# A nanobody against a Toprim domain-containing protein

We start with a nanobody of 113 residues, modelled with all three CDR loops against a Toprim domain-containing protein from Desulfitibacter. Every structure and every effect on binding described here is a computed prediction, not a measurement.

The target, possibly one domain of the full protein: MKKILVAVDGSDAAQKAAERALELAKALSAKITVISVAVPAPAPIHWSGTHFYYDELLERQKKQAKDLLESYKSFYEKENIQIEMIAKEGDPAEEICQAANSGDYYMVIMGSKGLTGIKRALIGSVANYVVQSCKSPVLVVK

The starting nanobody: DVQLVESGGGLVQPGGSLRLSCAASESIERIIQLAWYRQGPGEQRELVAVILLSGSTNYADSVKGRFTISRDNAKNMVYLLMSNLRPEDTAVYYCNRYNGVPWGQGTQVTVSS

Backbone model:
Amino acid sequence: MKKILVAVDGSDAAQKAAERALELAKALSAKITVISVAVPAPAPIHWSGTHFYYDELLERQKKQAKDLLESYKSFYEKENIQIEMIAKEGDPAEEICQAANSGDYYMVIMGSKGLTGIKRALIGSVANYVVQSCKSPVLVVK
Amino acid sequence: DVQLVESGGGLVQPGGSLRLSCAASESIERIIQLAWYRQGPGEQRELVAVILLSGSTNYADSVKGRFTISRDNAKNMVYLLMSNLRPEDTAVYYCNRYNGVPWGQGTQVTVSS
């Protein structure tokens, strides 16, 4: 069974990527692996109570990432697609490529821009890096 | 493209309540994140509330505890229940997919005595 890796961050571009991946998974009888990469919050700038607030911010980010992945799980399960989920923390471009290169994926699907993408710019930095660095075929959905 | 049409705005006194509606042209059952935004006079458009397909919600600090976003996937509707309204809540309110385009016409909310 073919596997498709879909990289998501909750953006509109990721929504379009997830929809295109659904169409391809149905056509190929493939299963979907959804990867989400949370970028760690920057450390607080002042010292007192710093590690407590930082831990709280990290836990909030983990919960938001988990909630996002659960929404994508519901999206695919309603369509009877076999799904797996990967939650990572770190640099999105590196983590996506590591997951893609360590698995036997038929292709990687992602949006052209993420949450921070410039509206009039071409392709976002994460997508550009993944296209250049991943060994699997990459489909960038605009 | 799904089209989202806002309604339910109006003139309301401070402390009042208002429920905004957003009707989608297509099923929203597959839309991961839906959101309400607002744009006050001379202001940039800002995110007000987000609701995920999972049911999880997030709110701007300025509206926490006063506004409630909800979605009814069966009716293809998104709602924003606004309570304890303040003059600074005066804005055109927009419904969209999170960071989606294009924008609809919006619905005007005016809070004044």

Numbering runs sequentially along each chain, with no antibody scheme. CDR1 lies against the target's Gln15, Tyr72 and Phe75, CDR2 follows the helix carrying Asp67 and Ser71, and CDR3 reaches Asp12 and Leu115. Each round makes one substitution in the template, the best design so far.

## CDR1 beside the target's Gln15

Round 1 tries I32V, and predicted binding is weaker. The nanobody's Ile32 packs against the target's Gln15, Ser71, Tyr72 and Phe75, and its backbone hydrogen-bonds to Gln15. The valine variant cannot be placed reliably, which suggests that one carbon fewer leaves this patch underfilled.

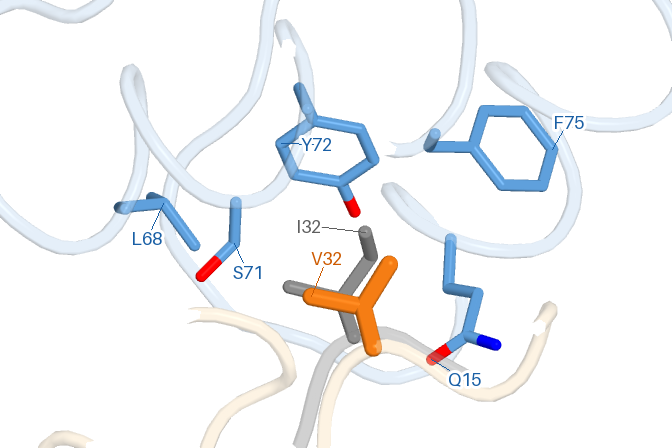
I32V beside the target's Gln15, Tyr72 and Phe75, with the old side chain gray, the new one orange and target residues blue. Dashes in these pictures mark polar contacts in a single prediction; the text goes by what most predictions agree on, which may be fewer bonds.

Next door, I31V also gives a poorer predicted binder in round 2, with an uncertain placement. Ile31 only grazes the target's Gln15, so its contacts do little to explain the loss.

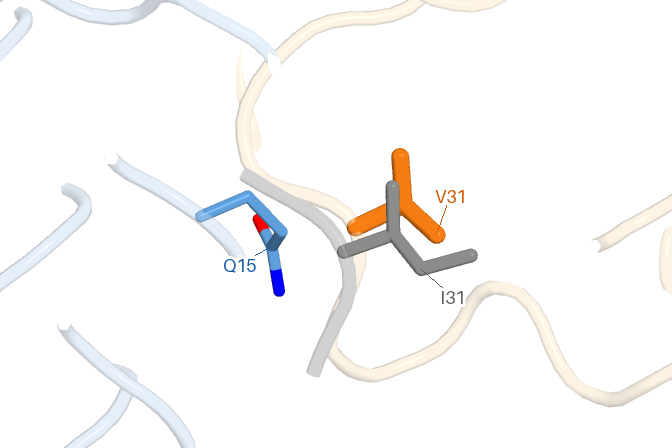
I31V with the target's Gln15.

Round 3 brings I32F, and the predicted effect is negative. No dependable binding position emerges. Phenylalanine is hydrophobic like isoleucine, but its broad ring may not fit the space by the target's Tyr72 and Phe75.

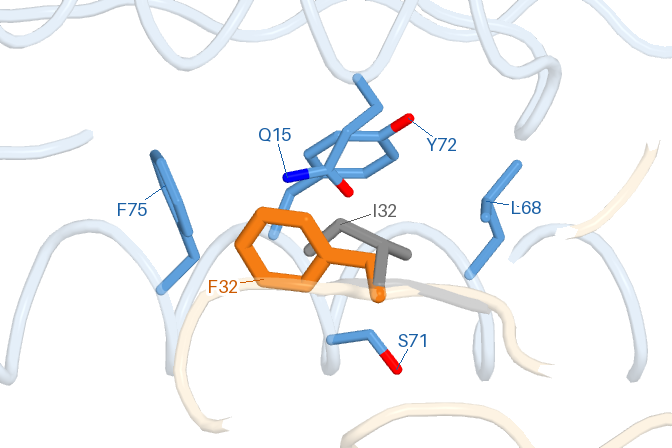
I32F, laid onto the earlier design's pose, near the target's Gln15, Tyr72 and Phe75.

## The CDR2 and CDR3 contacts

In round 4, L53V lowers predicted affinity. The nanobody's Leu53 rests on the target's Phe75, and the shorter valine may fall short of that ring, though the variant's position is too uncertain to tell.

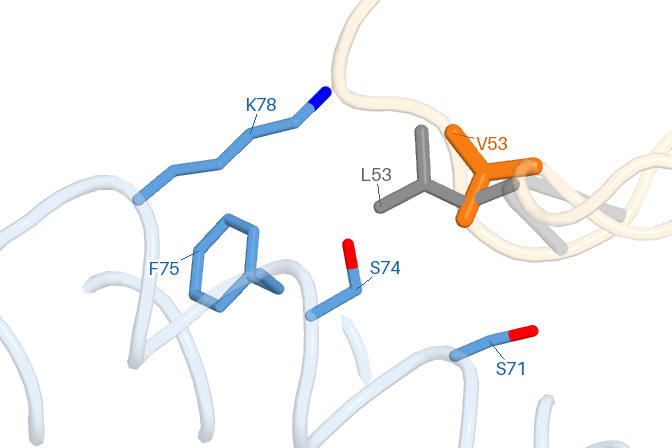
L53V near the target's Ser71, Ser74 and Phe75.

S54D, in round 5, is predicted to be harmful. Ser54 sits against the target's Ser71 and hydrogen-bonds to it through both side chain and backbone. The aspartate variant has no convincing placement, plausibly because it brings negative charge toward the target's Asp67 and Glu70.

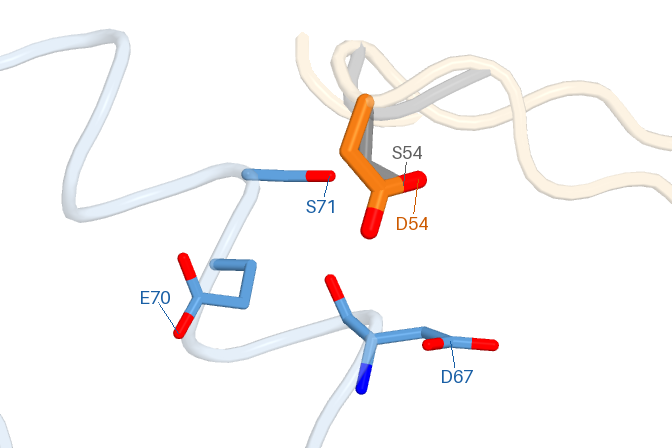
S54D, laid onto the earlier design's pose, with the target's Asp67, Glu70 and Ser71.

With N58T in round 6, predicted binding is weaker and the model leaves the complex unsettled. Asn58 only brushes the target's Gln64, too faint a contact to account for the result.

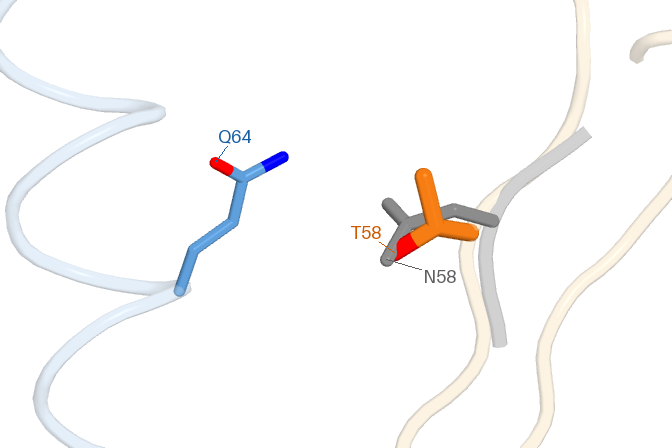
N58T with the target's Gln64.

Round 7 makes R97Q in CDR3, a poorer predicted binder. Arg97 forms a salt bridge with the target's Asp12, although it also lies near the positive Lys16. Neutral glutamine yields no reliable placement, so the salt bridge seems worth more than the repulsion costs.

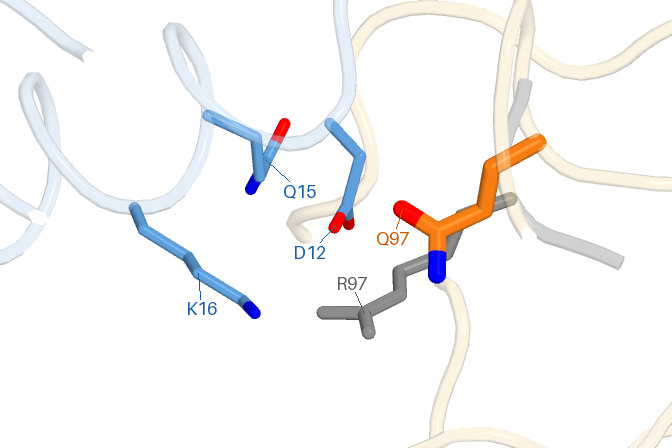
R97Q near the target's Asp12, Gln15 and Lys16.

In round 8 comes S54T, and predicted affinity is much higher. Like serine, threonine packs on the target's Ser71 and offers it a side-chain hydrogen bond. The backbone bond is absent in this model, but there is new packing against the target's Glu70. A neutral hydroxyl with an added methyl probably fills the space better, without aspartate's charge. This design becomes the template.

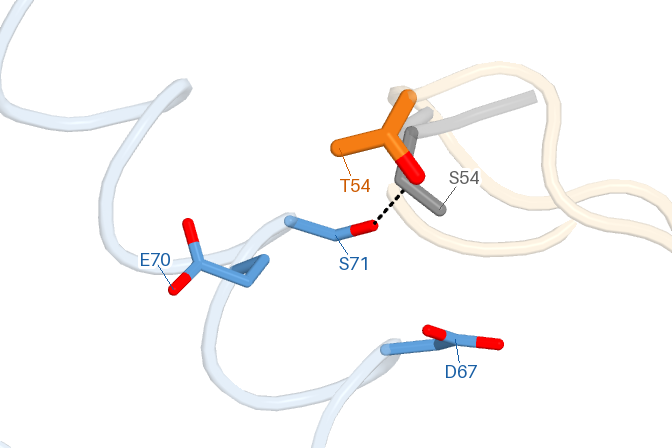
S54T with the target's Asp67, Glu70 and Ser71.

## Around the target's Phe75, Gly10 and Leu115

Round 9 tests R30I, with a strongly negative predicted effect. The nanobody's Arg30 packs on the target's Phe75, forms a salt bridge with Glu79 and hydrogen-bonds through its backbone to Gln15. Isoleucine would remove a repulsion from the target's Lys26, but the variant cannot be positioned with confidence. Arginine's reach and charge likely matter more.

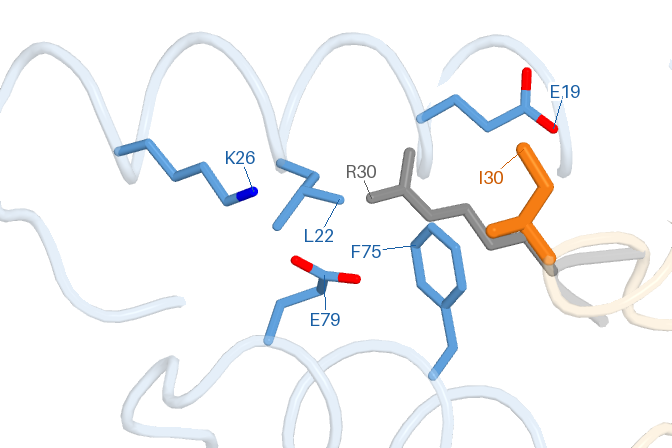
R30I near the target's Lys26, Phe75 and Glu79.

Q33Y, in round 10, makes a far poorer predicted binder. Gln33 hydrogen-bonds to the backbone of the target's Gly10 and packs against Gly10 and Leu68. With tyrosine the placement is unresolved, perhaps because a rigid ring cannot follow the path of a slender, flexible chain.

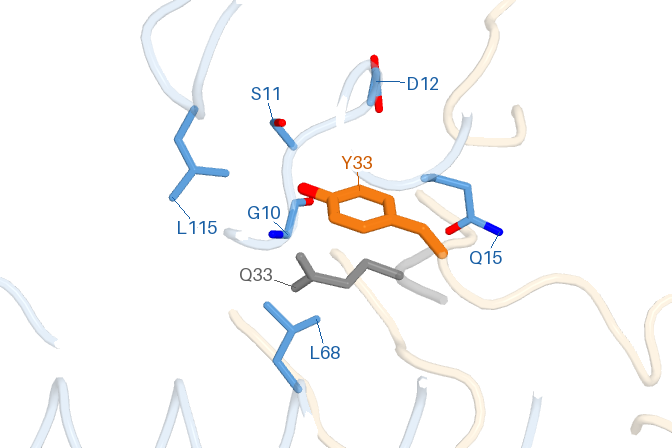
Q33Y near the target's Gly10, Leu68 and Leu115.

For Y98G in round 11, predicted binding is stronger. Tyrosine's packing on the target's Leu115 gives way to a hydrogen bond between the backbones of Gly98 and the target's Asp12, and the nanobody's Arg97 now packs on Asp12 too. Elsewhere, Arg30 no longer sits close to the target's Lys26, and Thr54 loses touch with Glu70. Removing the ring may let CDR3 settle closer. Gly98 joins Thr54 in the template.

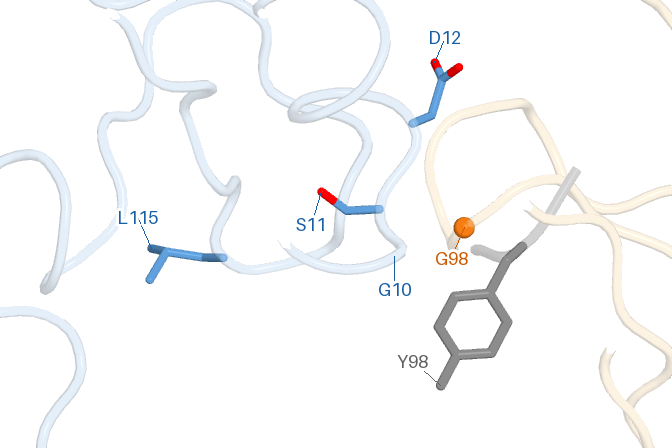
Y98G near the target's Asp12 and Leu115.

Round 12 introduces Q33R, which is predicted to be helpful. Arginine keeps glutamine's packing on the target's Gly10 and also reaches Leu115. Unlike tyrosine, it adds length while staying flexible, which may be why it fits. The nanobody also gains hydrogen bonds from Leu53's backbone to the target's Ser71 and from Asn99 to the backbone of the target's Gly117.

There are costs: Gly98's new bond disappears, Ile32 stops packing on the target's Gln15, and the nanobody's Asp1 comes near the like-charged Asp12. Arg33 is carried forward in the template.

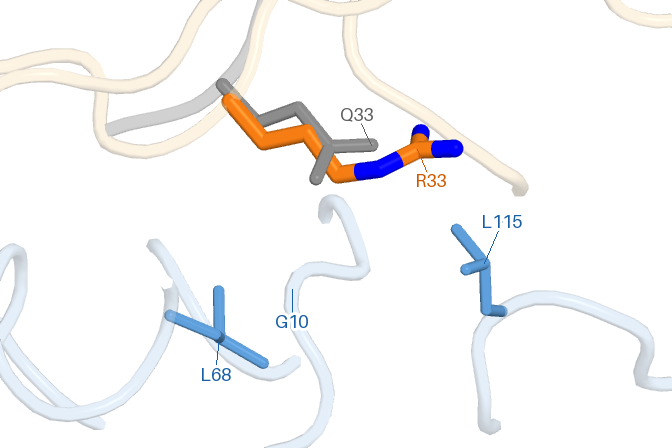
Q33R with the target's Gly10, Leu68 and Leu115.

## Along CDR1 and CDR2

E29D, in round 13, is predicted to be harmless, but no improvement. Glu29 has no lasting contact with the target, and aspartate only skims the target's Lys78, while the nanobody's Leu53 picks up packing on Ser74. Keeping the same charge at the rim appears to change little, and the template retains Glu29.

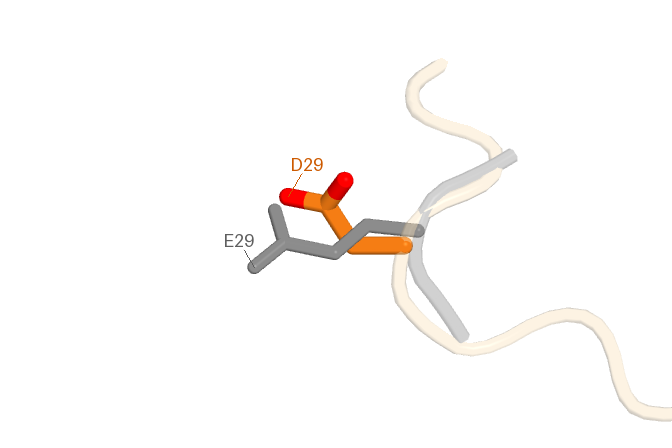
E29D, with no target residue close enough to be drawn.

Round 14 tries I31L, and predicted affinity is about the same. Leucine packs on the target's Gln15, which isoleucine only grazes. In CDR3, Gly98 regains its bond to the target's Asp12, and Asn99 switches its bond from Gly117 to Leu115, but Arg97 loses packing on Gln15 and nears the positive Lys16. These shifts may cancel. Given the valine result, side-chain size could matter more here than branching. Ile31 stays.

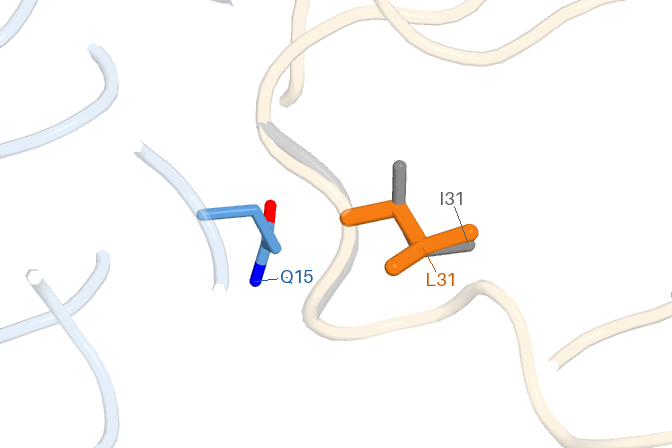
I31L with the target's Gln15.

With N58I in round 15, predicted binding is much weaker. Both side chains pack on the target's Gln64 in these models, so that contact offers no explanation. Farther off, Arg33 loses the target's Leu115 and Leu53 loses its bond to Ser71, although Ile32 regains Gln15 and Arg97 finds a salt bridge with the target's Glu19. Isoleucine and threonine both branch next to the backbone, a shape that may disturb how CDR2 sits.

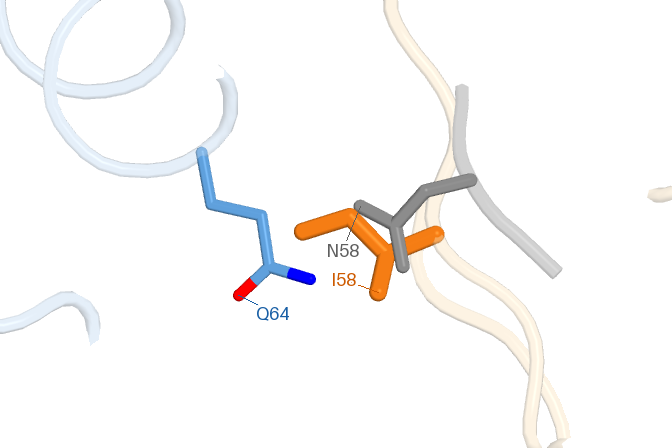
N58I with the target's Gln64.

Round 16 makes I32D, and the predicted effect is strongly negative. Ile32 packs on the target's Ser71, Tyr72 and Phe75, while the aspartate variant has no trustworthy placement. Burying a charge against aromatic rings is probably costly. Together with valine and phenylalanine, this suggests a site that selects for both shape and hydrophobicity.

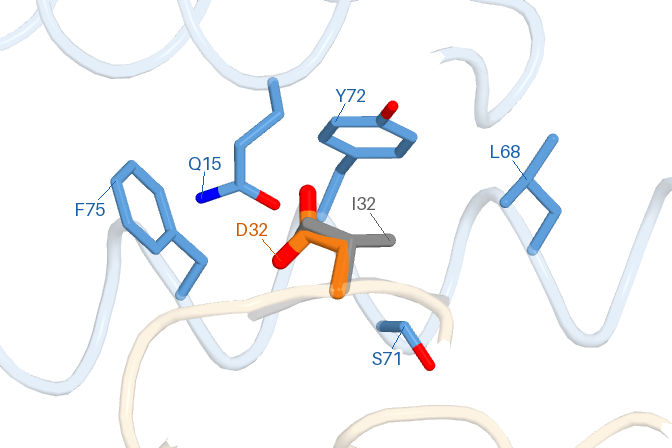
I32D, laid onto the earlier design's pose, near the target's Ser71, Tyr72 and Phe75.

## The whole interface

The best design is the template from round 12, combining S54T, Y98G and Q33R. It is a far better predicted binder than the start, and its interface is modelled with confidence.

Its sequence: DVQLVESGGGLVQPGGSLRLSCAASESIERIIRLAWYRQGPGEQRELVAVILLTGSTNYADSVKGRFTISRDNAKNMVYLLMSNLRPEDTAVYYCNRGNGVPWGQGTQVTVSS

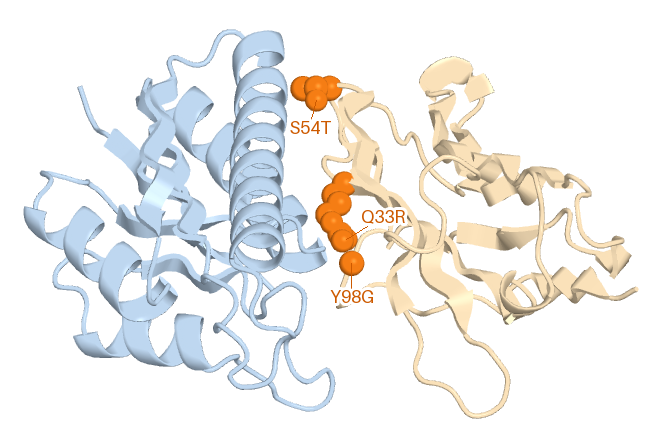
The final complex, with the target pale blue, the nanobody pale orange and the side chains that differ from the start as orange spheres.

So what does this target want? At its Tyr72 and Phe75, the predictions favor mid-sized aliphatic side chains, the nanobody's Ile32 and Leu53. They favor arginines at nanobody positions 30 and 97, pairing with the target's Glu79 and Asp12. The target's Ser71 is best served by a small neutral hydroxyl, with threonine at position 54 ahead of serine. Toward the target's Gly10 and Leu115, the preference is for long, flexible Arg33, with glycine at position 98.

On the nanobody, the predictions argue against shortening positions 31, 32 or 53, putting a ring at 32 or 33, placing aspartate at 32 or 54, or giving up Arg30 or Arg97. They also favor keeping Asn58 over threonine or isoleucine, modest as its contact with the target looks.